# Side-chain swaps in a minibinder against a bacterial HxlR family transcriptional regulator

Target sequence: MTAARDLQLDTACPDTRALVEHVTSKWGVLVLLALRDRTMRWSELKREIAGVSEKMLIQSLQTLEADGLVLRTARPVVPPHVDYSLTDAGHEAVDLLAPLVFWAQQQVQG

Starting binder: SNAVYIILAILGMLNKLLDAAEKGEDAFKKELDDLEKNGDDFVDDEFKDEGVSPETLKLAKKANKKVIKKIKKALQ

Predicted structure:
């Protein structure tokens, strides 16, 4: 009961549940995975993430930036562009997702 | 790439269960039963018109059924 109670308290907080939802959402997962090992421009993310609309990608990036998981960096170049990367917290979040993907592969093959 | 869609199906299902849990134990049990009966439709709807192969959808459905069985077993 103790471990389950501790998890229930964490997920019962509205801010905690929202963060969990953002990190496990379709576009949230795909953005985090795309940024795992590299900094990417918006256009590169749009191309990397099959099927994402401009609206959904903008919303997902804004949400993850507000959560403190994604860093948006404006480059002082001509023409100006914006780079996206993971914060330390974002790296921690995606590192928790990677074992889940591996586990899922094993379940389907078994 | 196929593994990503499989995990997205699992996470989508788990998010539905988490939403139901916030409403109470009865809502959670109802959602779990609904996913067990209609989980294939949930996967089809989630990835509708996204060009996901029938083979990948089949794997995602199989994975979701395994997860549902594990959750039900853990609650016994």
């Amino acid at each position: 009961m103790t471990a389950a109670r501790d998890l229930q308290l964490d997920t019962a907080c509205p801010d905690t549940r929202a963060l969990v939802e953002h990190v496990t959402s379709k576009w949230g997962v795909l953005v985090l995975l795309a940024l795992r090992d590299r900094t990417m421009r918006w256009s590169e993310l749009k191309r990397e993430i099959a099927g994402v609309s401009e609206k959904m990608l903008i919303q997902s990036l804004q949400t993850l930036e507000a959560d403190g998981l994604v860093l948006r960096t404006a480059r002082p170049v001509v023409p100006p562009h914006v780079d996206y990367s993971l914060t330390d917290a974002g790296h921690e979040a995606v590192d928790l997702l990677a074992p889940l993907v591996f586990w899922a592969q094993q379940q389907v093959q078994g | 790439s196929n593994a990503v869609y499989i995990i997205l199906a699992i996470l989508g299902m788990l998010n539905k269960l988490l939403d139901a849990a916030e409403k109470g134990e009865d809502a959670f049990k109802k959602e779990l039963d609904d996913l067990e009966k209609n989980g294939d439709d949930f996967v089809d709807d989630e990835f509708k018109d996204e060009g996901v192969s029938p083979e990948t959808l089949k794997l995602a459905k199989k994975a979701n059924k395994k997860v549902i069985k594990k959750i039900k077993k853990a609650l016994q």

All structures and outcomes here are computed rather than measured, with each design judged at its predicted interface.

## Design 1: D19I, L59F, K70R

Together, D19I, L59F and K70R are disfavored by the calculation against the starting binder, which remains the baseline. In that baseline, binder D19 on helix 1 forms a salt bridge with target R17. On helix 3, L59 rests against target V108 and K70 hydrogen-bonds to target Q107. Isoleucine cannot keep the charge pair, but the variant has no reliable pose and no single swap can be blamed.

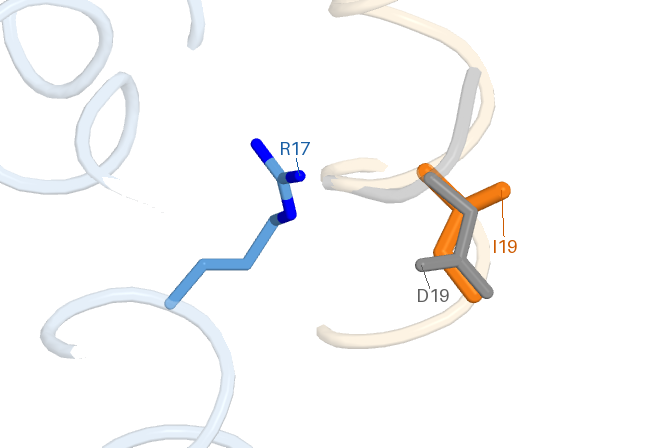
D19I beside target R17, with the old side chain in gray, the new one in orange and the target in blue. Throughout, dashed lines are the polar contacts of just the one model drawn; only those that persist from model to model count as bonds in the text.

## Design 2: V4I, N15L

The calculation disfavors V4I with N15L, both on helix 1. Binder V4 only grazes target L30 and L33, whereas N15 hydrogen-bonds to target R17 and T24. A leucine side chain cannot make such bonds, a plausible cost, although the swaps are not separated and the new complex is too uncertain to read.

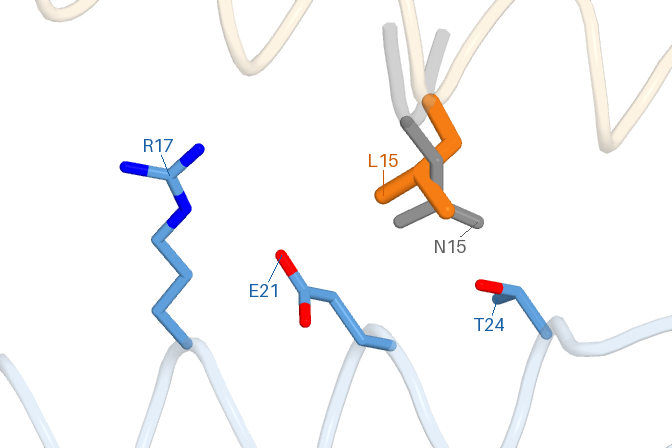
N15L with target R17, E21 and T24.

## Design 3: L18Q, L59M

Pairing L18Q with L59M is disfavored. Binder L18 on helix 1 lies against target R17, and L59 against target V108. Glutamine may suit the hydrocarbon stem of arginine less well than leucine does, but there is no dependable pose to check this against.

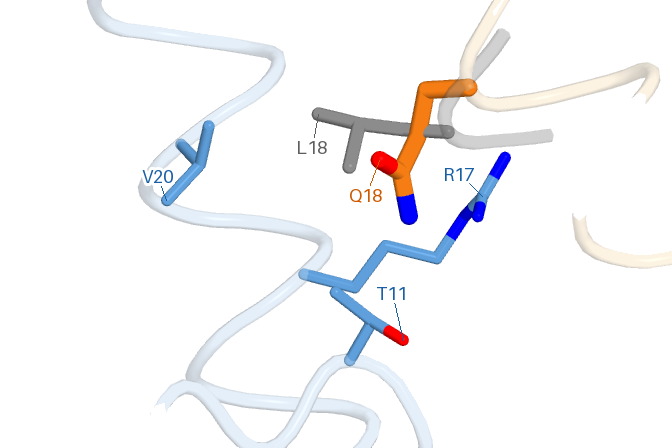
L18Q near target T11, R17 and V20.

## Design 4: L8W, L11V

The helix 1 swaps L8W and L11V come out disfavored. Binder L8 sits among target K26, V29 and L30, while L11 reaches target T24 and L100. Tryptophan could crowd the first site and valine could underfill the second. The variant cannot be placed with confidence, so both ideas remain guesses.

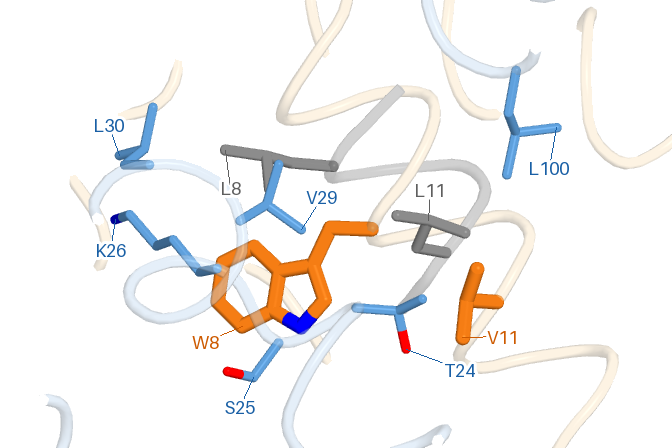
L8W and L11V with target T24, S25, K26, V29, L30 and L100.

## Design 5: E50M

E50M is strongly favored by the calculation and becomes the baseline. The binder's loop glutamate forms a salt bridge with target K26; methionine instead lies against target K26, W27 and A50. Binder E46 also gains contact with K26. A flexible nonpolar chain covering the lysine stem and the tryptophan ring appears to be worth more at this position than the charge pair.

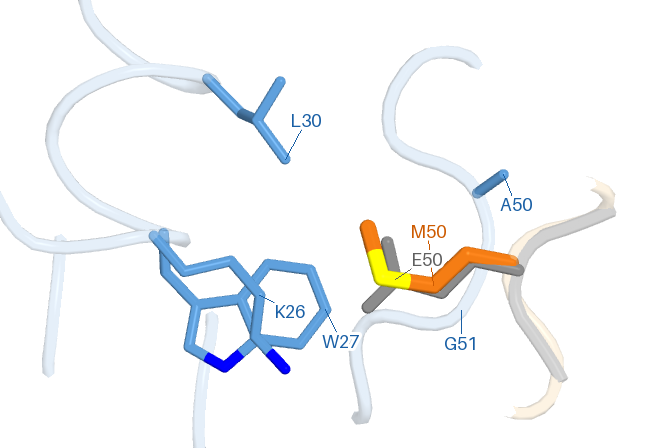
E50M, with the old binder overlaid on the new pose, among target K26, W27, L30, A50 and G51.

## Design 6: I10D, M50W

Combining I10D and M50W is strongly disfavored, and the baseline stands. Binder I10 on helix 1 lightly touches target W103 and A104, so aspartate would bring a charge to a nonpolar surface. In the loop, a rigid tryptophan may not fit where methionine meets target K26, W27 and A50. No trustworthy pose emerges, and either swap could be responsible.

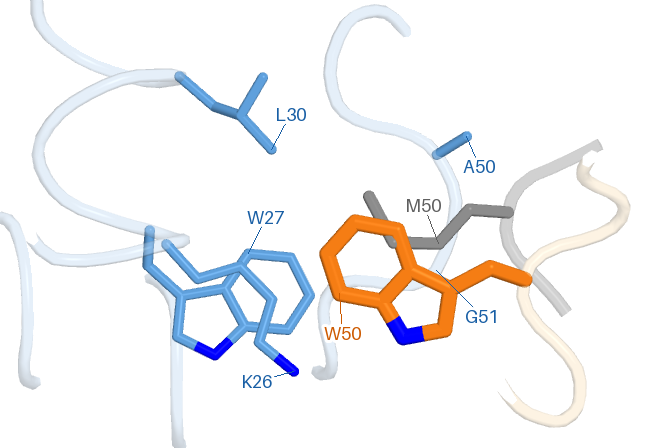
M50W with target K26, W27, L30, A50 and G51.

## Design 7: I7A, G51V

The calculation favors I7A with G51V, and both carry forward. On helix 1, binder I7 contacts target L100, V101 and A104, of which alanine keeps only V101. In the loop, binder G51 has no consistent partner, but valine reaches target A50.

Nearby, binder L11 gains contact with target L100 and binder D49 forms a salt bridge with target K26. Binder E46 no longer packs against K26, and M50 leaves target A50. The rearranged loop may supply the gain, though this design does not isolate it.

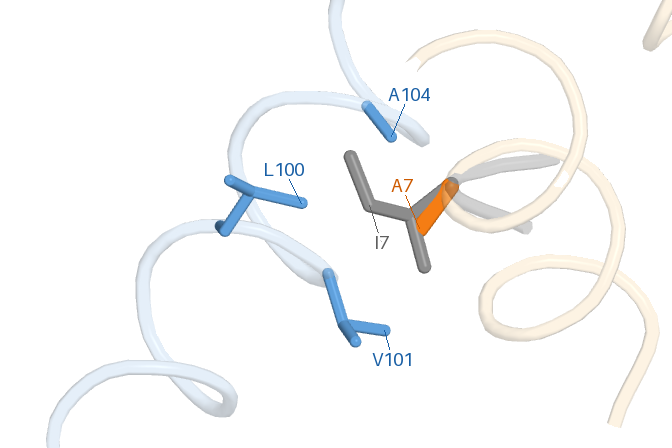
I7A facing target L100, V101 and A104.

## Design 8: D19Y, D49A, L59V

The set D19Y, D49A and L59V is heavily disfavored. It removes the binder aspartates that pair with target R17 and K26, and shortens the side chain touching target V108. Losing those salt bridges probably outweighs any relief of repulsion between binder D19 and target E21, but the variant's placement is too doubtful to confirm this.

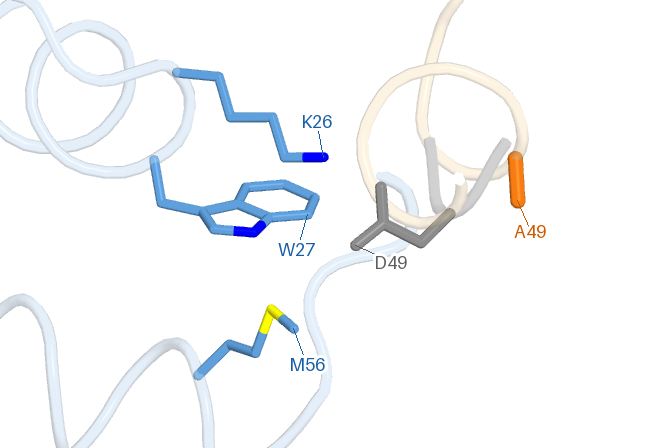
D49A, with the variant overlaid on the earlier pose, beside target K26, W27 and M56.

## Design 9: A7L

A7L is neither favored nor disfavored, so alanine stays. Leucine extends the contact from target V101 to L100 and A104, and binder V4 also reaches V101. However, binder L11 loses target L100. These changes may cancel, leaving no benefit from extra bulk at position 7.

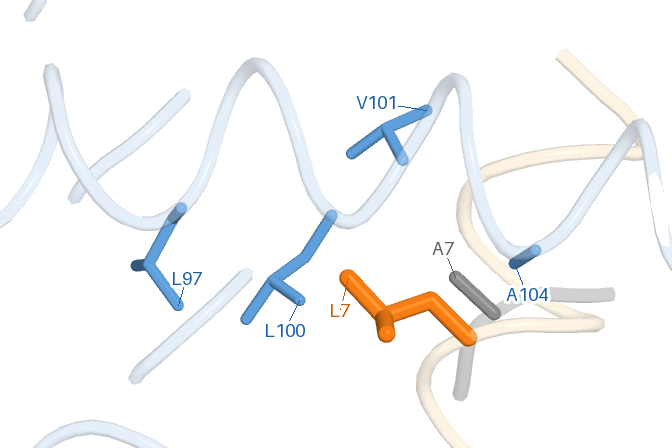
A7L with target L97, L100, V101 and A104.

## Design 10: L8P

The calculation strongly disfavors L8P. Proline keeps target K26 and L30 but loses V29. Along the helix, binder I6, I10 and L11 lose target A104, W103 and L100, respectively. Binder Y5 gains contact with target L30 and hydrogen bonds to the backbone of target E48 and A50, without making up the difference. Proline lacks the amide hydrogen that a helix relies on, so it likely distorts helix 1.

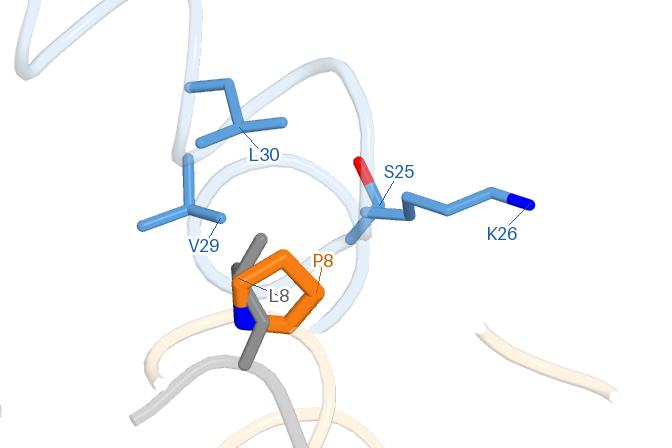
L8P beside target S25, K26, V29 and L30.

## Design 11: L8I, L18M, E22I

L8I, L18M and E22I, all on helix 1, are favored as a group and enter the baseline. Binder I8 keeps leucine's partners, target K26, V29 and L30. M18 holds target R17 and adds V20, while I22 exchanges a salt bridge with R17 for packing against target A12 and R17. Binder Y5 also settles against target L30. Broader nonpolar contact is a reasonable explanation, with the credit belonging to the set.

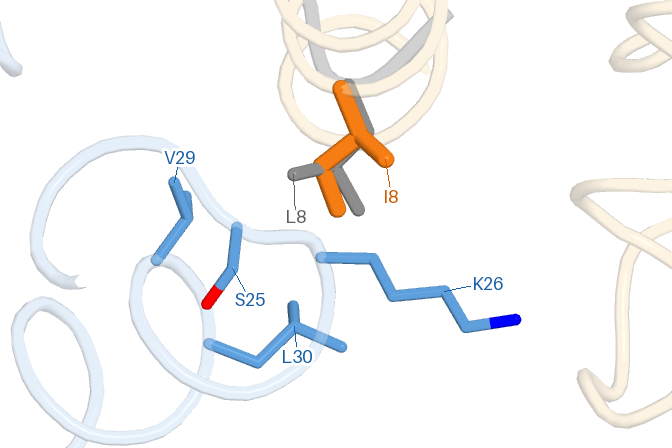
L8I with target S25, K26, V29 and L30.

## Design 12: I22E

The reversal I22E leaves the calculation essentially unchanged, and I22 is retained. Glutamate gives up target A12, touches target T11 and R17, and restores the salt bridge with R17. Either chemistry seems acceptable here, which suggests that the gain in design 11 comes from L8I, L18M or both.

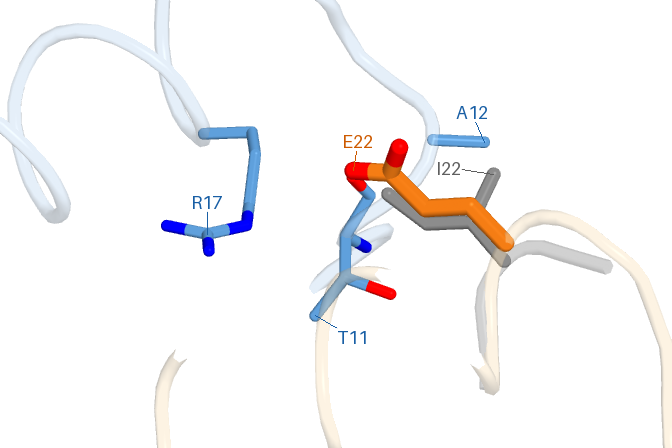
I22E near target T11, A12 and R17.

## Design 13: L11W

L11W is disfavored by a wide margin. Tryptophan keeps leucine's contacts with target T24 and L100 and adds V29 and L97. Binder N15 gains target E21, but V67 on helix 3 loses target W103. The large ring may shift how the binder sits; touching more residues does not ensure a better fit.

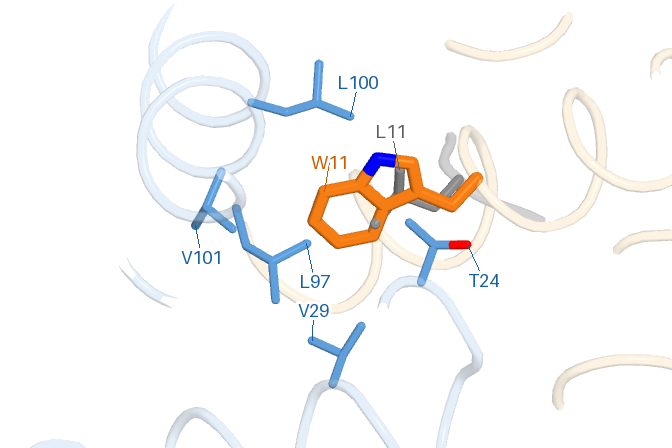
L11W among target T24, V29, L97, L100 and V101.

## Design 14: M18F

The calculation is about neutral on M18F, so methionine stays. Phenylalanine still leans on target R17 but no longer reaches V20. Covering the arginine may be the main job of this position, with the V20 contact optional.

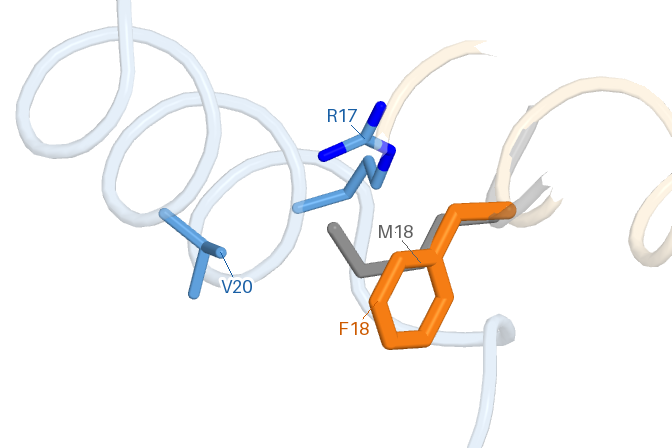
M18F with target R17 and V20.

## Design 15: I8L, D49L, A63T

Together, I8L, D49L and A63T are strongly disfavored. Binder position 8 keeps the same partners. L49 cannot form the salt bridge with target K26 and only brushes target W27 and G51. On helix 3, A63 skims target Q107 and V108, whereas threonine meets W103. Binder Y5, V51 and K66 also lose their packing against target L30, A50 and Q107, respectively. The missing charge pair is a likely contributor, as in design 8, but neither design isolates it.

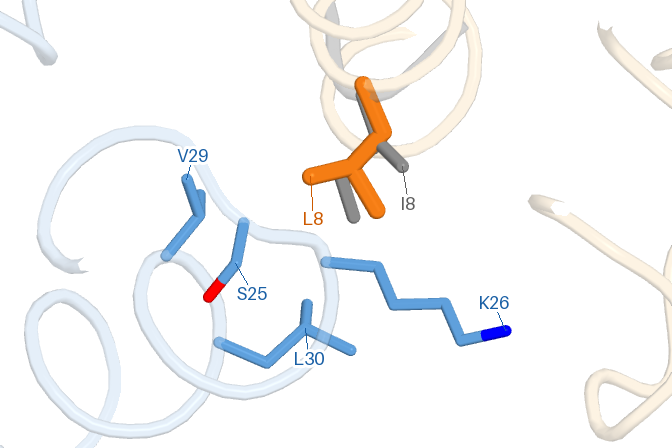
I8L beside target S25, K26, V29 and L30.

## Design 16: I6F, I10V, L59M

The calculation disfavors the combination of I6F, I10V and L59M. On helix 1, binder F6 adds target Q105 to A104 and V108, while V10 keeps target W103 but loses A104. M59 still touches target V108, and binder V4 replaces Y5 against target L30. These modest exchanges do not clearly explain the result.

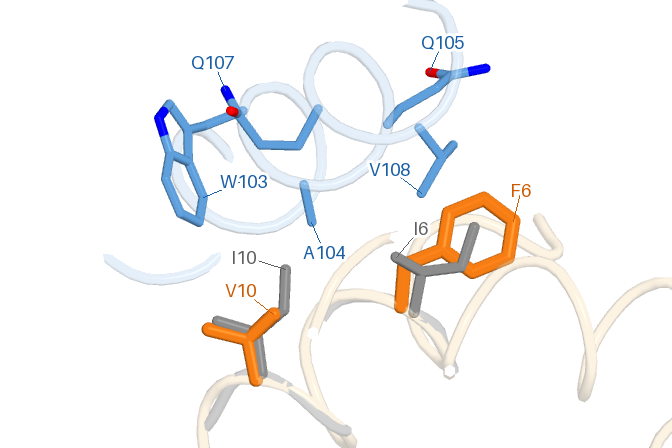
I6F and I10V with target W103, A104, Q105, Q107 and V108.

## Design 17: D19T, F28R, M50G

With D19T, F28R and M50G, the design is strongly disfavored. Binder T19 offers target R17 a hydrogen bond in place of a salt bridge, and binder N15 loses a hydrogen bond to that arginine. Position 28 on helix 2 has no stable target contact before or after. Glycine abandons methionine's contacts with target K26 and W27, although binder F47 now touches K26. Given design 5, losing methionine probably matters, perhaps compounded by the changes around R17.

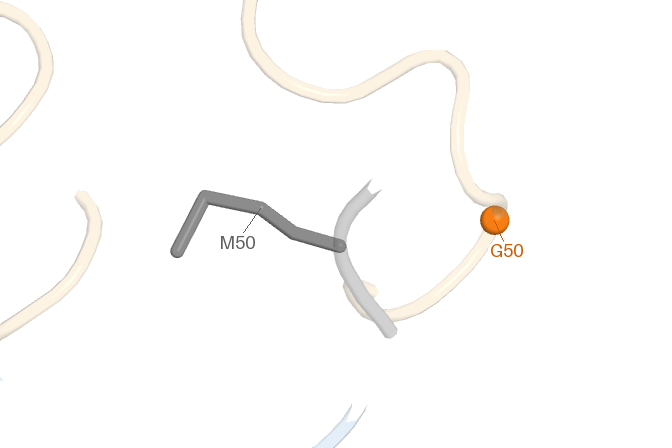
M50G, with the old binder overlaid on the new pose and no target residue near enough to draw.

## Design 18: Y5R

Y5R is disfavored, and the baseline is kept. The binder's helix 1 tyrosine rests on target L30, whereas arginine makes only glancing contact with target L30 and A50. An aromatic ring presumably covers this leucine better than a flexible, charged chain does.

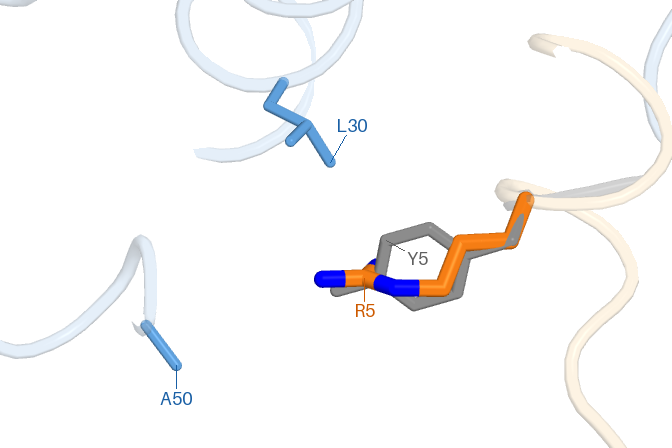
Y5R near target L30 and A50.

## The resulting binder

Design 11 is the best overall and is strongly favored over the start. It carries I7A, L8I, L18M, E22I, E50M and G51V, and its interface is predicted with confidence.

Final sequence: SNAVYIAIAILGMLNKLMDAAIKGEDAFKKELDDLEKNGDDFVDDEFKDMVVSPETLKLAKKANKKVIKKIKKALQ

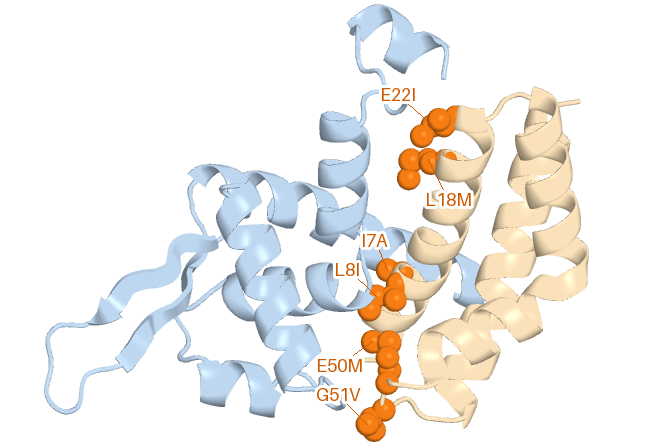
The whole final complex, with the target in pale blue, the binder in pale orange and side chains that differ from the start as orange spheres.

## What the predictions favor against this target

The predictions favor an intact helix 1 with a nonpolar face. Binder Y5 and I8 cover target L30, L11 spans target T24 and L100, and I6 and I10 meet the target helix bearing W103, A104 and V108. Position 7 accepts alanine or leucine.

Around target R17, the favored designs keep binder N15 for hydrogen bonds and D19 for a salt bridge. Methionine or phenylalanine serves at position 18, and isoleucine or glutamate at 22.

In the binder loop, methionine at 50, lying against target K26 and W27, gives the clearest single gain. It is flanked by D49, which pairs with target K26, and V51, which touches target A50. Helix 3 adds nonpolar L59 and V67 against target V108 and W103, with lysines hydrogen-bonding to target Q107 and the V108 backbone.

The calculation argues directly against proline at binder position 8, tryptophan at 11 and arginine at 5. Removing N15, D19 or D49, placing a charge at 10, or putting glycine or tryptophan at 50 also looks unfavorable, though that evidence comes only from combined swaps.